# Shaping a nanobody interface against a histidine phosphatase

The target is a histidine phosphatase from Phyllobacteriaceae, possibly a single domain of the protein.

Target sequence: MRQLFLLRHGKSSWDNPALPDFSRPLAERGRKAARLVGKEMASRGWMPDLAIVSAAIRTRQTWERIVAQWPKNACVFEFSDAIYEAQPERILAEIRKVNGSIQSLLVIGHNPGLETLAWQLASTTSDANALQTMSRKFPTGAVVRFQTMERWANLHPASADLTDFLRPKDLAWSILPSS

Starting nanobody sequence: EVQLVESGGGLVQPGGSLRLSCAASGFPLNSSDGIHWVRRAPGKGEELVARIMPYSGPSYYADSVKGRFTISADISKNTAYLQMNSLRVEDTAVYYCARNNYDHDDSDDDDDFDHWGQGTLVTVSS

The two are predicted to dock like this:
């Protein structure tokens, strides 16, 4: 069974409006969220074999903060121009090229393409609570987790079970005591 | 310039129906992360009522309105709609449509909308 993670980059900064979109960096809030998401992914055992990261500065910086929370050499990664602000079909095409030996894949990208792809892939047996939460909003720093029996080359609409949807704001609440 | 204009509010009896419209201008409806309907009742905070993603994906509905409200969009008119059936007194509120701007890429929680309409009042009473 293979795992796919789709992660929207952390909140980006508008402090320098002269920057081209590709070069726009994370805001401090986005950097903190990426660290928290990285820690939570590690605690859940969600460290992928391969990460494909959009080549934009904000997605690279998101990756850097996430992987810093993981053991050294826990994940192979590559930067991709192809998934920078890509339509869902292009993101899926890049996923389908992934080597069959990869069992868990992380894609860090942008909306609306990333969220649209998540909806397209979700099977009828996906987790109802995760779907409801995601239908409300897919915010920056959120990660959605899928499980599938398909090979990457055969991934297609409705072929993956959406199992979890994690938002940074939910992590801030994870430090509160249980009643 | 980006604008959202709500219409269709009014006074209706319990059990009645209304259809709200949200006319968008300055951006194509299908280029956003969705159009949201949000309501504010006196003495209560904001409640996200419904969301539609114009590209694809299911609509979101708050539990308080599931089965009674239907959100839809007409891309050719650049307009979103909220069909409200079986209205109850507790549905009385000012209803706003809202969106995030994908071009800014900074939406990270439920109240991070960059554009709001002026609102349309819905009153449900005998």
């Amino acid at each position: 069974m293979r795992q796919l993670f789709l992660l929207r980059h952390g909140k980006s900064s508008w402090d320098n409006p002269a920057l081209p979109d590709f070069s726009r960096p994370l805001a401090e809030r986005g950097r903190k969220a990426a660290r928290l998401v990285g820690k939570e992914m590690a605690s859940r055992g969600w460290m992928p074999d391969l990460a494909i990261v959009s080549a934009a500065i904000r997605t690279r910086q998101t990756w850097e903060r996430i992987v810093a929370q993981w053991p050294k050499n826990a994940c192979v990664f590559e930067f991709s121009d192809a998934i920078y602000e890509a339509q869902p079909e292009r993101i899926l095409a890049e996923i389908r090229k992934v080597n069959g030996s990869i069992q868990s894949l992380l894609v860090i990208g942008h909306n609306p393409g990333l969220e649209t792809l998540a909806w397209q892939l979700a099977s009828t047996t996906s987790d109802a609570n995760a779907l409801q939460t995601m239908s409300r909003k897919f915010p920056t720093g959120a990660v959605v987790r899928f499980q599938t029996m398909e090979r990457w080359a055969n991934l297609h609409p409705a072929s993956a079970d959406l199992t979890d949807f994690l938002r940074p704001k939910d992590l801030a609440w994870s430090i509160l005591p249980s009643s | 310039e980006v604008q959202l204009v709500e219409s269709g509010g009014g006074l209706v009896q319990p059990g009645g129906s209304l259809r709200l419209s949200c006319a968008a201008s300055g951006f194509p409806l299908n280029s956003s992360d969705g159009i949201h309907w949000v309501r504010r009742a006196p003495g209560k905070g904001e409640e996200l009522v419904a969301r539609i993603m114009p590209y694809s994906g299911p609509s979101y509905y708050a539990d308080s309105v599931k089965g009674r409200f239907t959100i839809s969009a007409d891309i050719s008119k650049n307009t979103a709609y909220l069909q409200m059936n079986s209205l109850r007194v507790e549905d009385t509120a000012v209803y706003y449509c809202a969106r995030n701007n994908y071009d800014h890429d900074d939406s990270d929680d439920d109240d991070d909308f960059d554009h709001w309409g002026q609102g349309t009042l819905v009153t449900v009473s005998s």

Residues are numbered sequentially along each chain, without an antibody numbering scheme. All structures and effects described here are computed, and none has been measured in the laboratory.

The target site combines basic residues, including R8, K11, R24, R29, R136, K137 and K169, with a helix carrying P112, E115, T116 and W119. In the starting design, the nanobody's second complementarity-determining region (CDR2) lies against this helix, while its aspartate-rich CDR3 meets several of the positive charges.

## 1. M53K

M53K, in CDR2, ranks far lower than the starting design. The methionine rests against target E115, so a lysine might seem able to form a salt bridge, yet the mutant has no reliable docked position. The cost of partly burying a charge may outweigh any attraction. M53 stays.

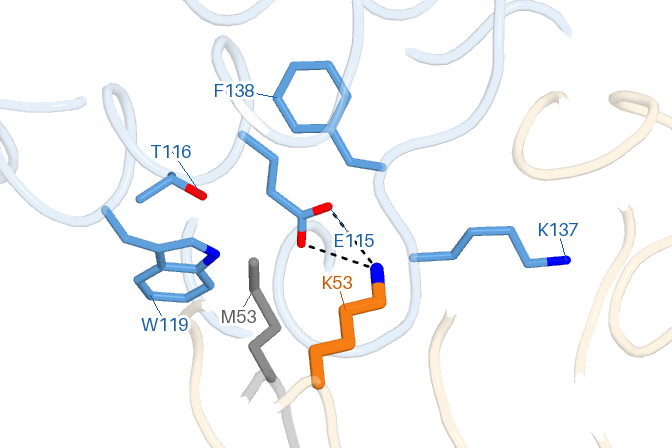
M53K near target E115, T116 and W119, with the old side chain gray, the new one orange and target residues blue. In every panel, a dashed line is a polar contact in that particular model; a bond that most other predictions lack is treated as absent in the text.

## 2. P58A/D108L

The double mutant P58A/D108L ranks higher and becomes the best design so far. In CDR2, alanine preserves the contact that proline makes with target W119. In CDR3, leucine gives up a salt bridge to target R29 and finds no lasting partner.

Elsewhere, binder D33 gains a salt bridge to target R8, and binder R51 and Y55 settle against target R136 and P88, respectively. The loops may seat better, but the benefit cannot be assigned to either mutation alone. Both are carried forward.

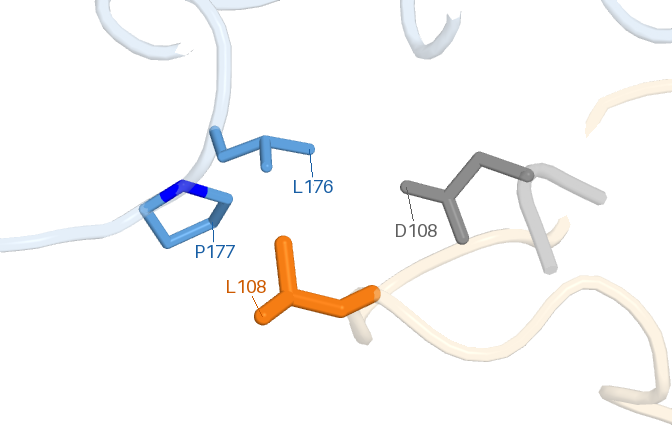
D108L near target L176 and P177, with the old binder superimposed on the new pose.

## 3. M53H

M53H is predicted to destabilize the complex. Histidine keeps the contact with target E115, adds T116 and W119, and hydrogen bonds to T116. In CDR3, however, binder D103 loses a hydrogen bond to the backbone of target S12 and approaches the like charge of target D21.

Extra local contacts therefore need not improve the whole interface. Together with the lysine result, this suggests that position 53 suits a flexible, nonpolar side chain, and methionine is retained.

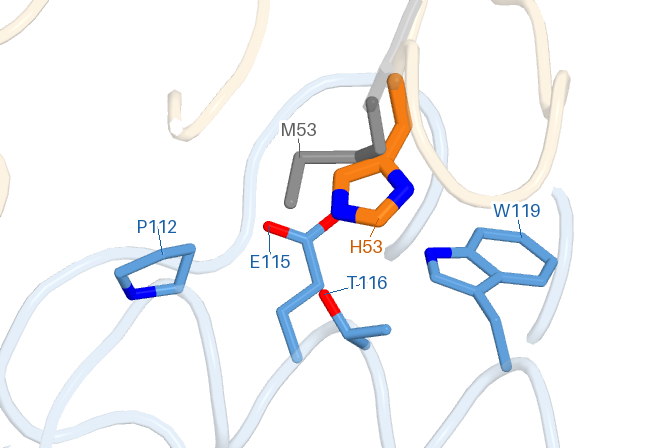
M53H beside target P112, E115, T116 and W119.

## 4. Y102E

With Y102E in CDR3, the design ranks higher, and the mutation is kept. The tyrosine hydrogen bonds to target R8 through its backbone. Glutamate lies against R8, hydrogen bonds to target S12 and forms a salt bridge with target R24. A carboxylate plausibly complements this arginine-rich patch better than an aromatic ring does.

Nearby, binder D106 and L108 gain contacts with target K11 and R29, although binder D103 loses its bond to the target S12 backbone.

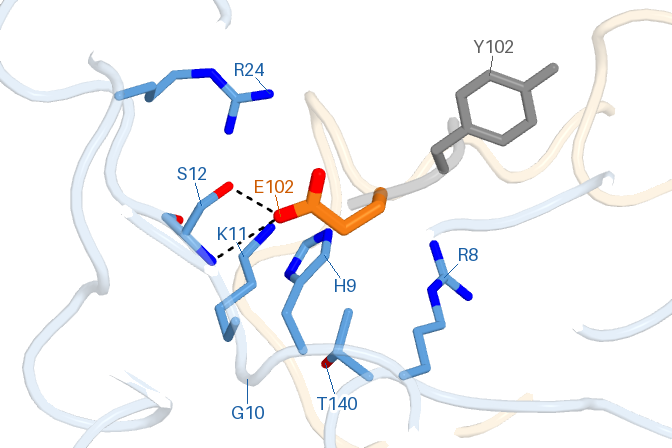
Y102E among target R8, H9, K11, S12 and R24.

## 5. D33S/D110I

D33S/D110I ranks far below the best design so far and is discarded. Before mutation, D33 in CDR1 pairs with target R8, and D110 in CDR3 forms salt bridges with target R136, R167 and K169. Afterward, the nanobody cannot be placed with confidence. Lost charge complementarity is a likely cause, though the share of each mutation is unknown.

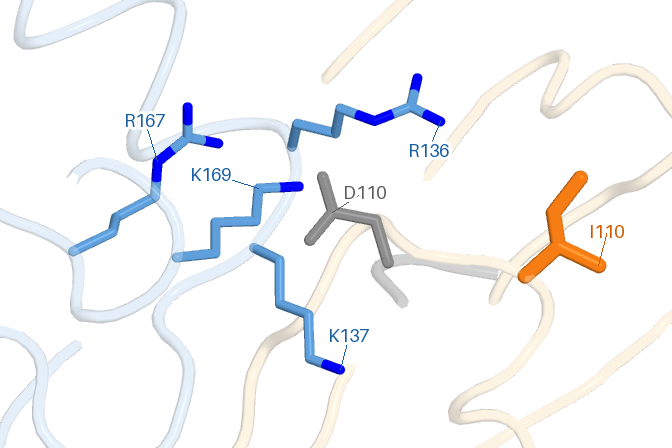
D110I overlaid on the earlier pose, near target R136, K137, R167 and K169.

## 6. S56G/D109Q

The pair S56G/D109Q ranks lower and is not kept. Both positions are peripheral: S56 in CDR2 grazes target T116 and W119, and D109 in CDR3 just reaches target K137. Glycine still brushes T116, while glutamine has no consistent contact.

Binder Y55 loses a hydrogen bond to target E89, and binder A58 and Y60 part from target W119 and Q132. New contacts from binder P54 and S59 apparently fail to compensate. Either mutation could be acting indirectly, through loop shape or charge.

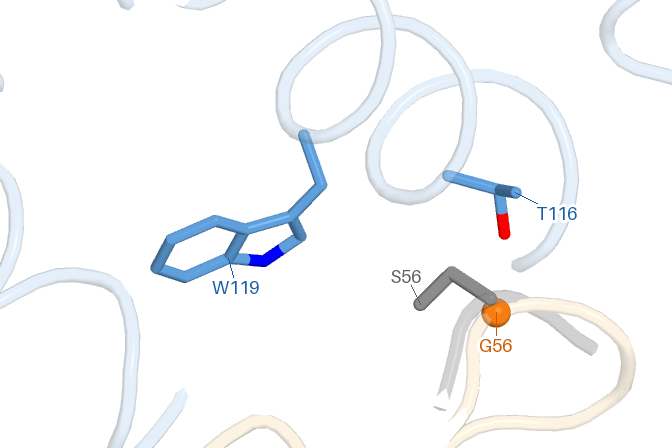
S56G beside target T116 and W119.

## 7. S32R/D105F

S32R/D105F is predicted to destabilize the complex greatly, and neither mutation is retained. S32 in CDR1 only skims target P112, whereas D105 in CDR3 forms a salt bridge with target K137 and bonds through its backbone to target K11. The mutant yields no dependable binding geometry. Both mutations add bulk and make the binder less negative near a basic surface, so either could be responsible.

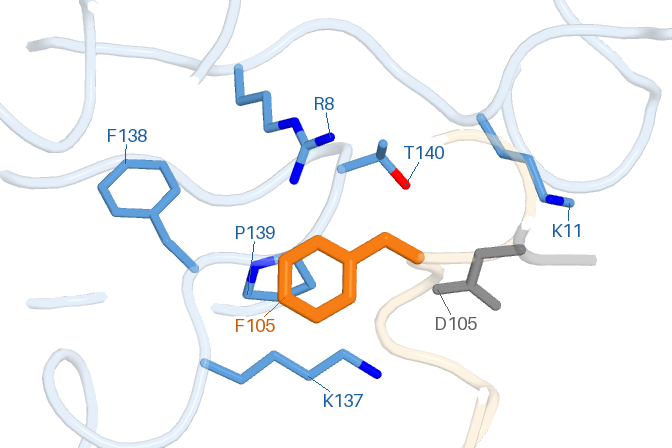
D105F near target R8, K11, K137 and F138.

## 8. S31W

S31W, in CDR1, is predicted to stabilize the complex and joins the best design so far. Serine scarcely reaches target P112, but tryptophan spreads across target E85, Q87 and P112. Its broad indole ring probably covers surface that serine leaves exposed, outweighing a lost contact between binder Y60 and target Q132.

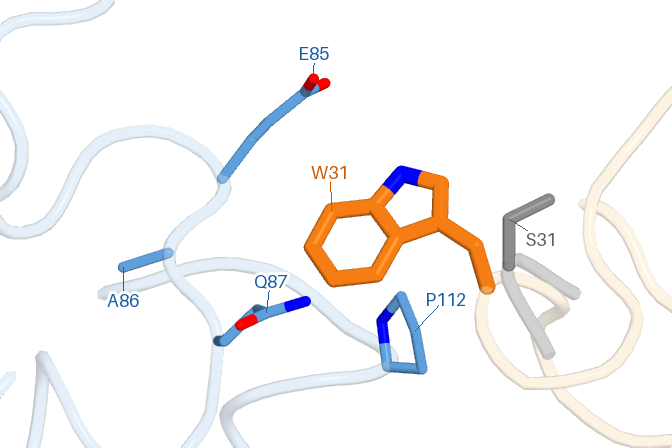
S31W beside target E85, A86, Q87 and P112.

## 9. R51Q

The CDR2 mutant R51Q ranks far lower. Arginine forms a salt bridge with target E115, hydrogen bonds to the backbone of target S135 and lies along target R136. Glutamine is shorter and neutral, so it presumably cannot link these partners, and no convincing complex emerges. R51 stays.

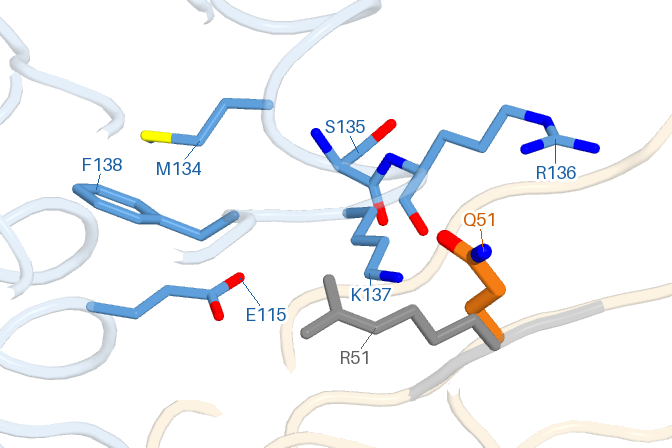
R51Q overlaid on the earlier pose, near target E115, S135 and R136.

## 10. N100E

Introducing N100E into CDR3 lowers the ranking, so asparagine remains. Both side chains make only glancing contact with target K137, and the added charge forms no salt bridge there. Meanwhile, binder D105 gains a salt bridge to target R29 and binder D111 loses one to target R136. This exchange does not clearly explain the decline, but an added acid near a lysine evidently need not help.

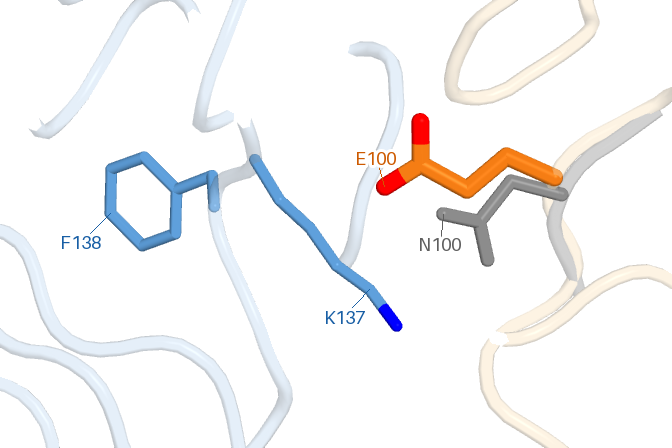
N100E near target K137 and F138.

## 11. D103E

D103E leaves the ranking essentially unchanged. Either acid at this CDR3 position rests on target W14 and hydrogen bonds to it through the binder backbone. The longer side chain loses the salt bridge to target R24, while binder E102 loses its salt bridge to target R8 and gains packing against target H9. The patch seems to tolerate some rearrangement, and the best design so far keeps D103.

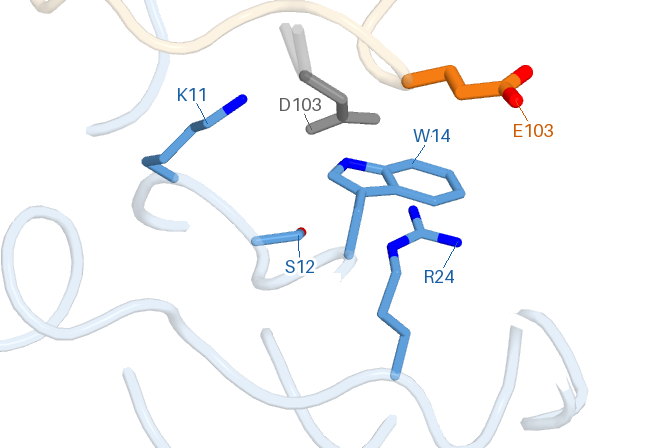
D103E among target K11, S12, W14 and R24.

## 12. W31S/A58F

W31S/A58F ranks much lower and is set aside. Serine at position 31 gives up the tryptophan's contacts with target E85, Q87 and P112, while phenylalanine at position 58 touches target Q120 as well as W119. The nanobody shifts, and binder Y55 leaves target E89 and T116 for Q87. Lost packing in CDR1 and added bulk in CDR2 may both contribute, but this mutant cannot separate them.

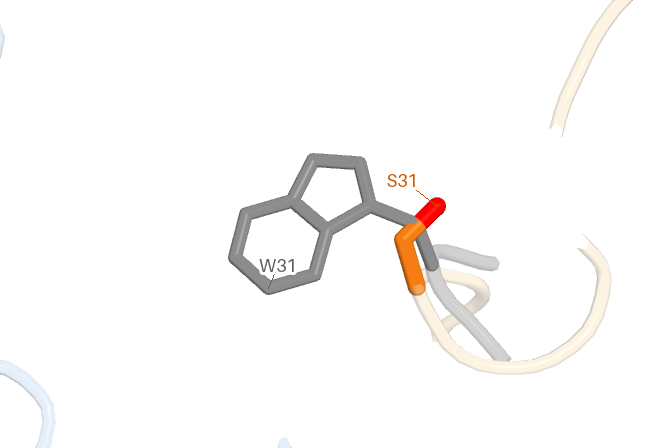
W31S with the old binder superimposed on the new pose and no target residue near enough to draw.

## 13. R51N/S107Q

A large destabilization is predicted for R51N/S107Q, which is also dropped. S107 in CDR3 has only a marginal contact with target R29, whereas binder R51 engages target E115, S135 and R136. The mutant finds no well-defined position on the target. By analogy with R51Q, losing the arginine is probably sufficient, although an effect of S107Q cannot be excluded.

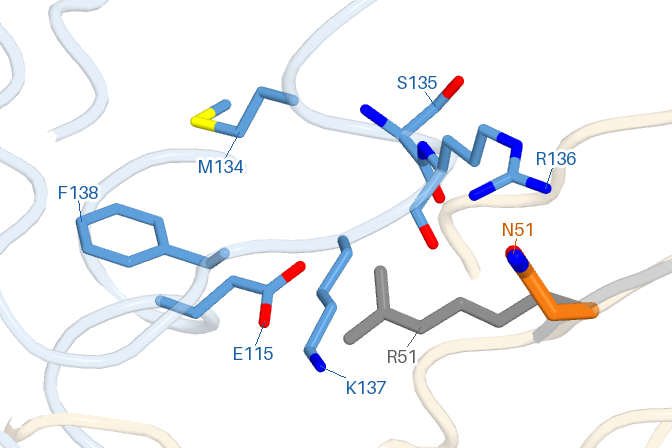
R51N overlaid on the earlier pose, near target E115, S135 and R136.

## 14. Y55R

Y55R, in CDR2, ranks far below the best design so far. Tyrosine sits against target P88 and T116 and hydrogen bonds to target E89. Arginine could in principle pair with that glutamate, but the mutant cannot be docked reliably. The position appears to favor a neutral aromatic ring with a polar tip, and Y55 is retained.

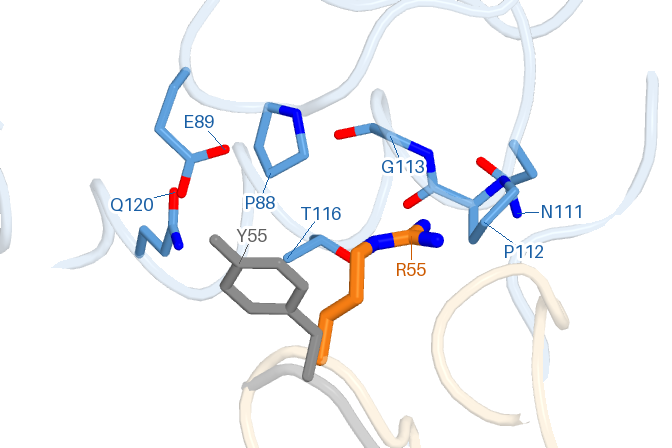
Y55R overlaid on the earlier pose, near target P88, E89, P112 and T116.

## 15. D33N/M53V

Together, D33N/M53V are predicted to destabilize the complex severely, and neither is kept. Binder D33 forms a salt bridge with target R8 and a hydrogen bond with target N111, despite lying near the like charge of target E115. Asparagine removes that repulsion but only brushes these residues. Likewise, the shorter, branched valine replaces methionine's packing on target P112 and E115 with faint contacts. Binder E102 also loses its salt bridge to R8. Both positions lose interactions, so neither can take the blame alone.

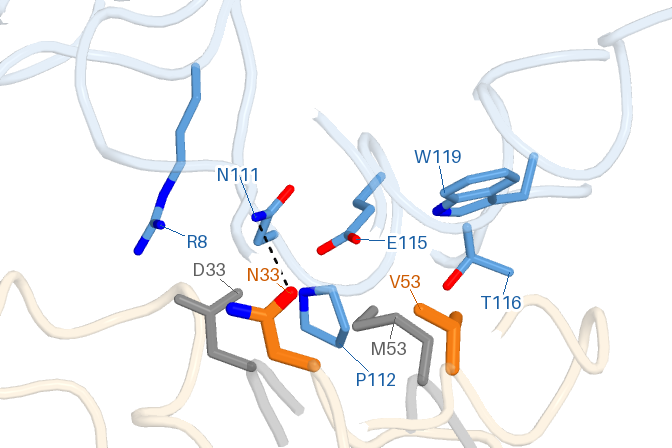
D33N/M53V near target R8, N111, P112, E115 and W119.

## 16. A58F

On its own, A58F ranks far lower, and alanine stays. Phenylalanine keeps the contact with target W119 and reaches target S135, but target R136 loses both its packing with binder framework residue L48 and its salt bridge with binder D111. The large ring may prop the surfaces apart. A58F could thus account for much of the decline in mutant 12.

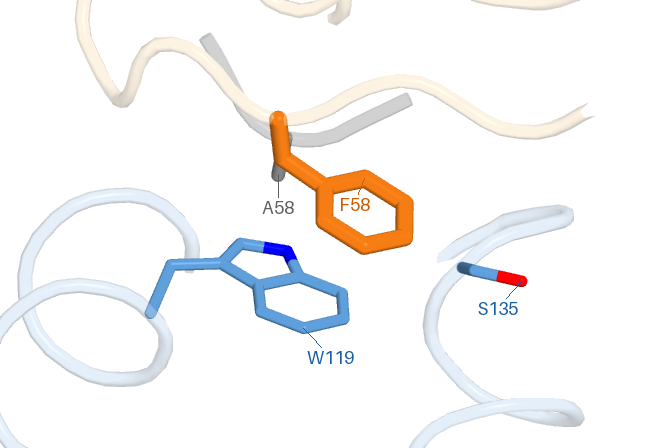
A58F beside target W119 and S135.

## The resulting design

The best design overall is S31W/P58A/Y102E/D108L, reached with mutant 8. It ranks far higher than the start, and its interface is predicted with moderate confidence.

Final sequence: EVQLVESGGGLVQPGGSLRLSCAASGFPLNWSDGIHWVRRAPGKGEELVARIMPYSGASYYADSVKGRFTISADISKNTAYLQMNSLRVEDTAVYYCARNNEDHDDSLDDDDFDHWGQGTLVTVSS

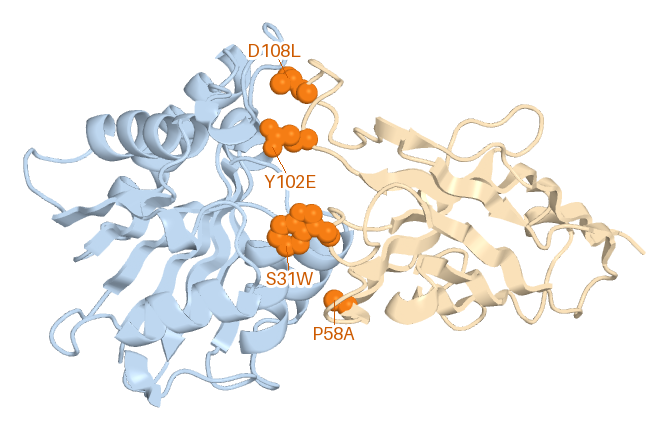
The final complex, with the target pale blue, the binder pale orange and the side chains of S31W/P58A/Y102E/D108L as orange spheres.

## What the target asks of a binder

Around the target helix, the predictions favor arginine at binder position 51 to pair with target E115, a flexible methionine at 53, and tyrosine at 55 against target P88, E89 and T116. Size preferences are local: a large tryptophan suits binder position 31, whereas a small alanine suits 58, beside target W119. Binder L48 and Y60 pack against target R136, though neither is varied here.

Across the basic surface, the predictions favor well-placed acids. Binder D33 and E102 pair with target R8, and binder D103, D110 and D111 pair with target R24, K169 and R136, respectively. Glutamate serves about as well as aspartate at binder position 103.

The predictions disfavor shorter, neutral replacements for binder R51, lysine or histidine at 53, arginine at 55, phenylalanine at 58 and an extra acid at 100. Removing the acids at binder positions 33, 105 and 110 also looks risky, although that evidence comes only from double mutants.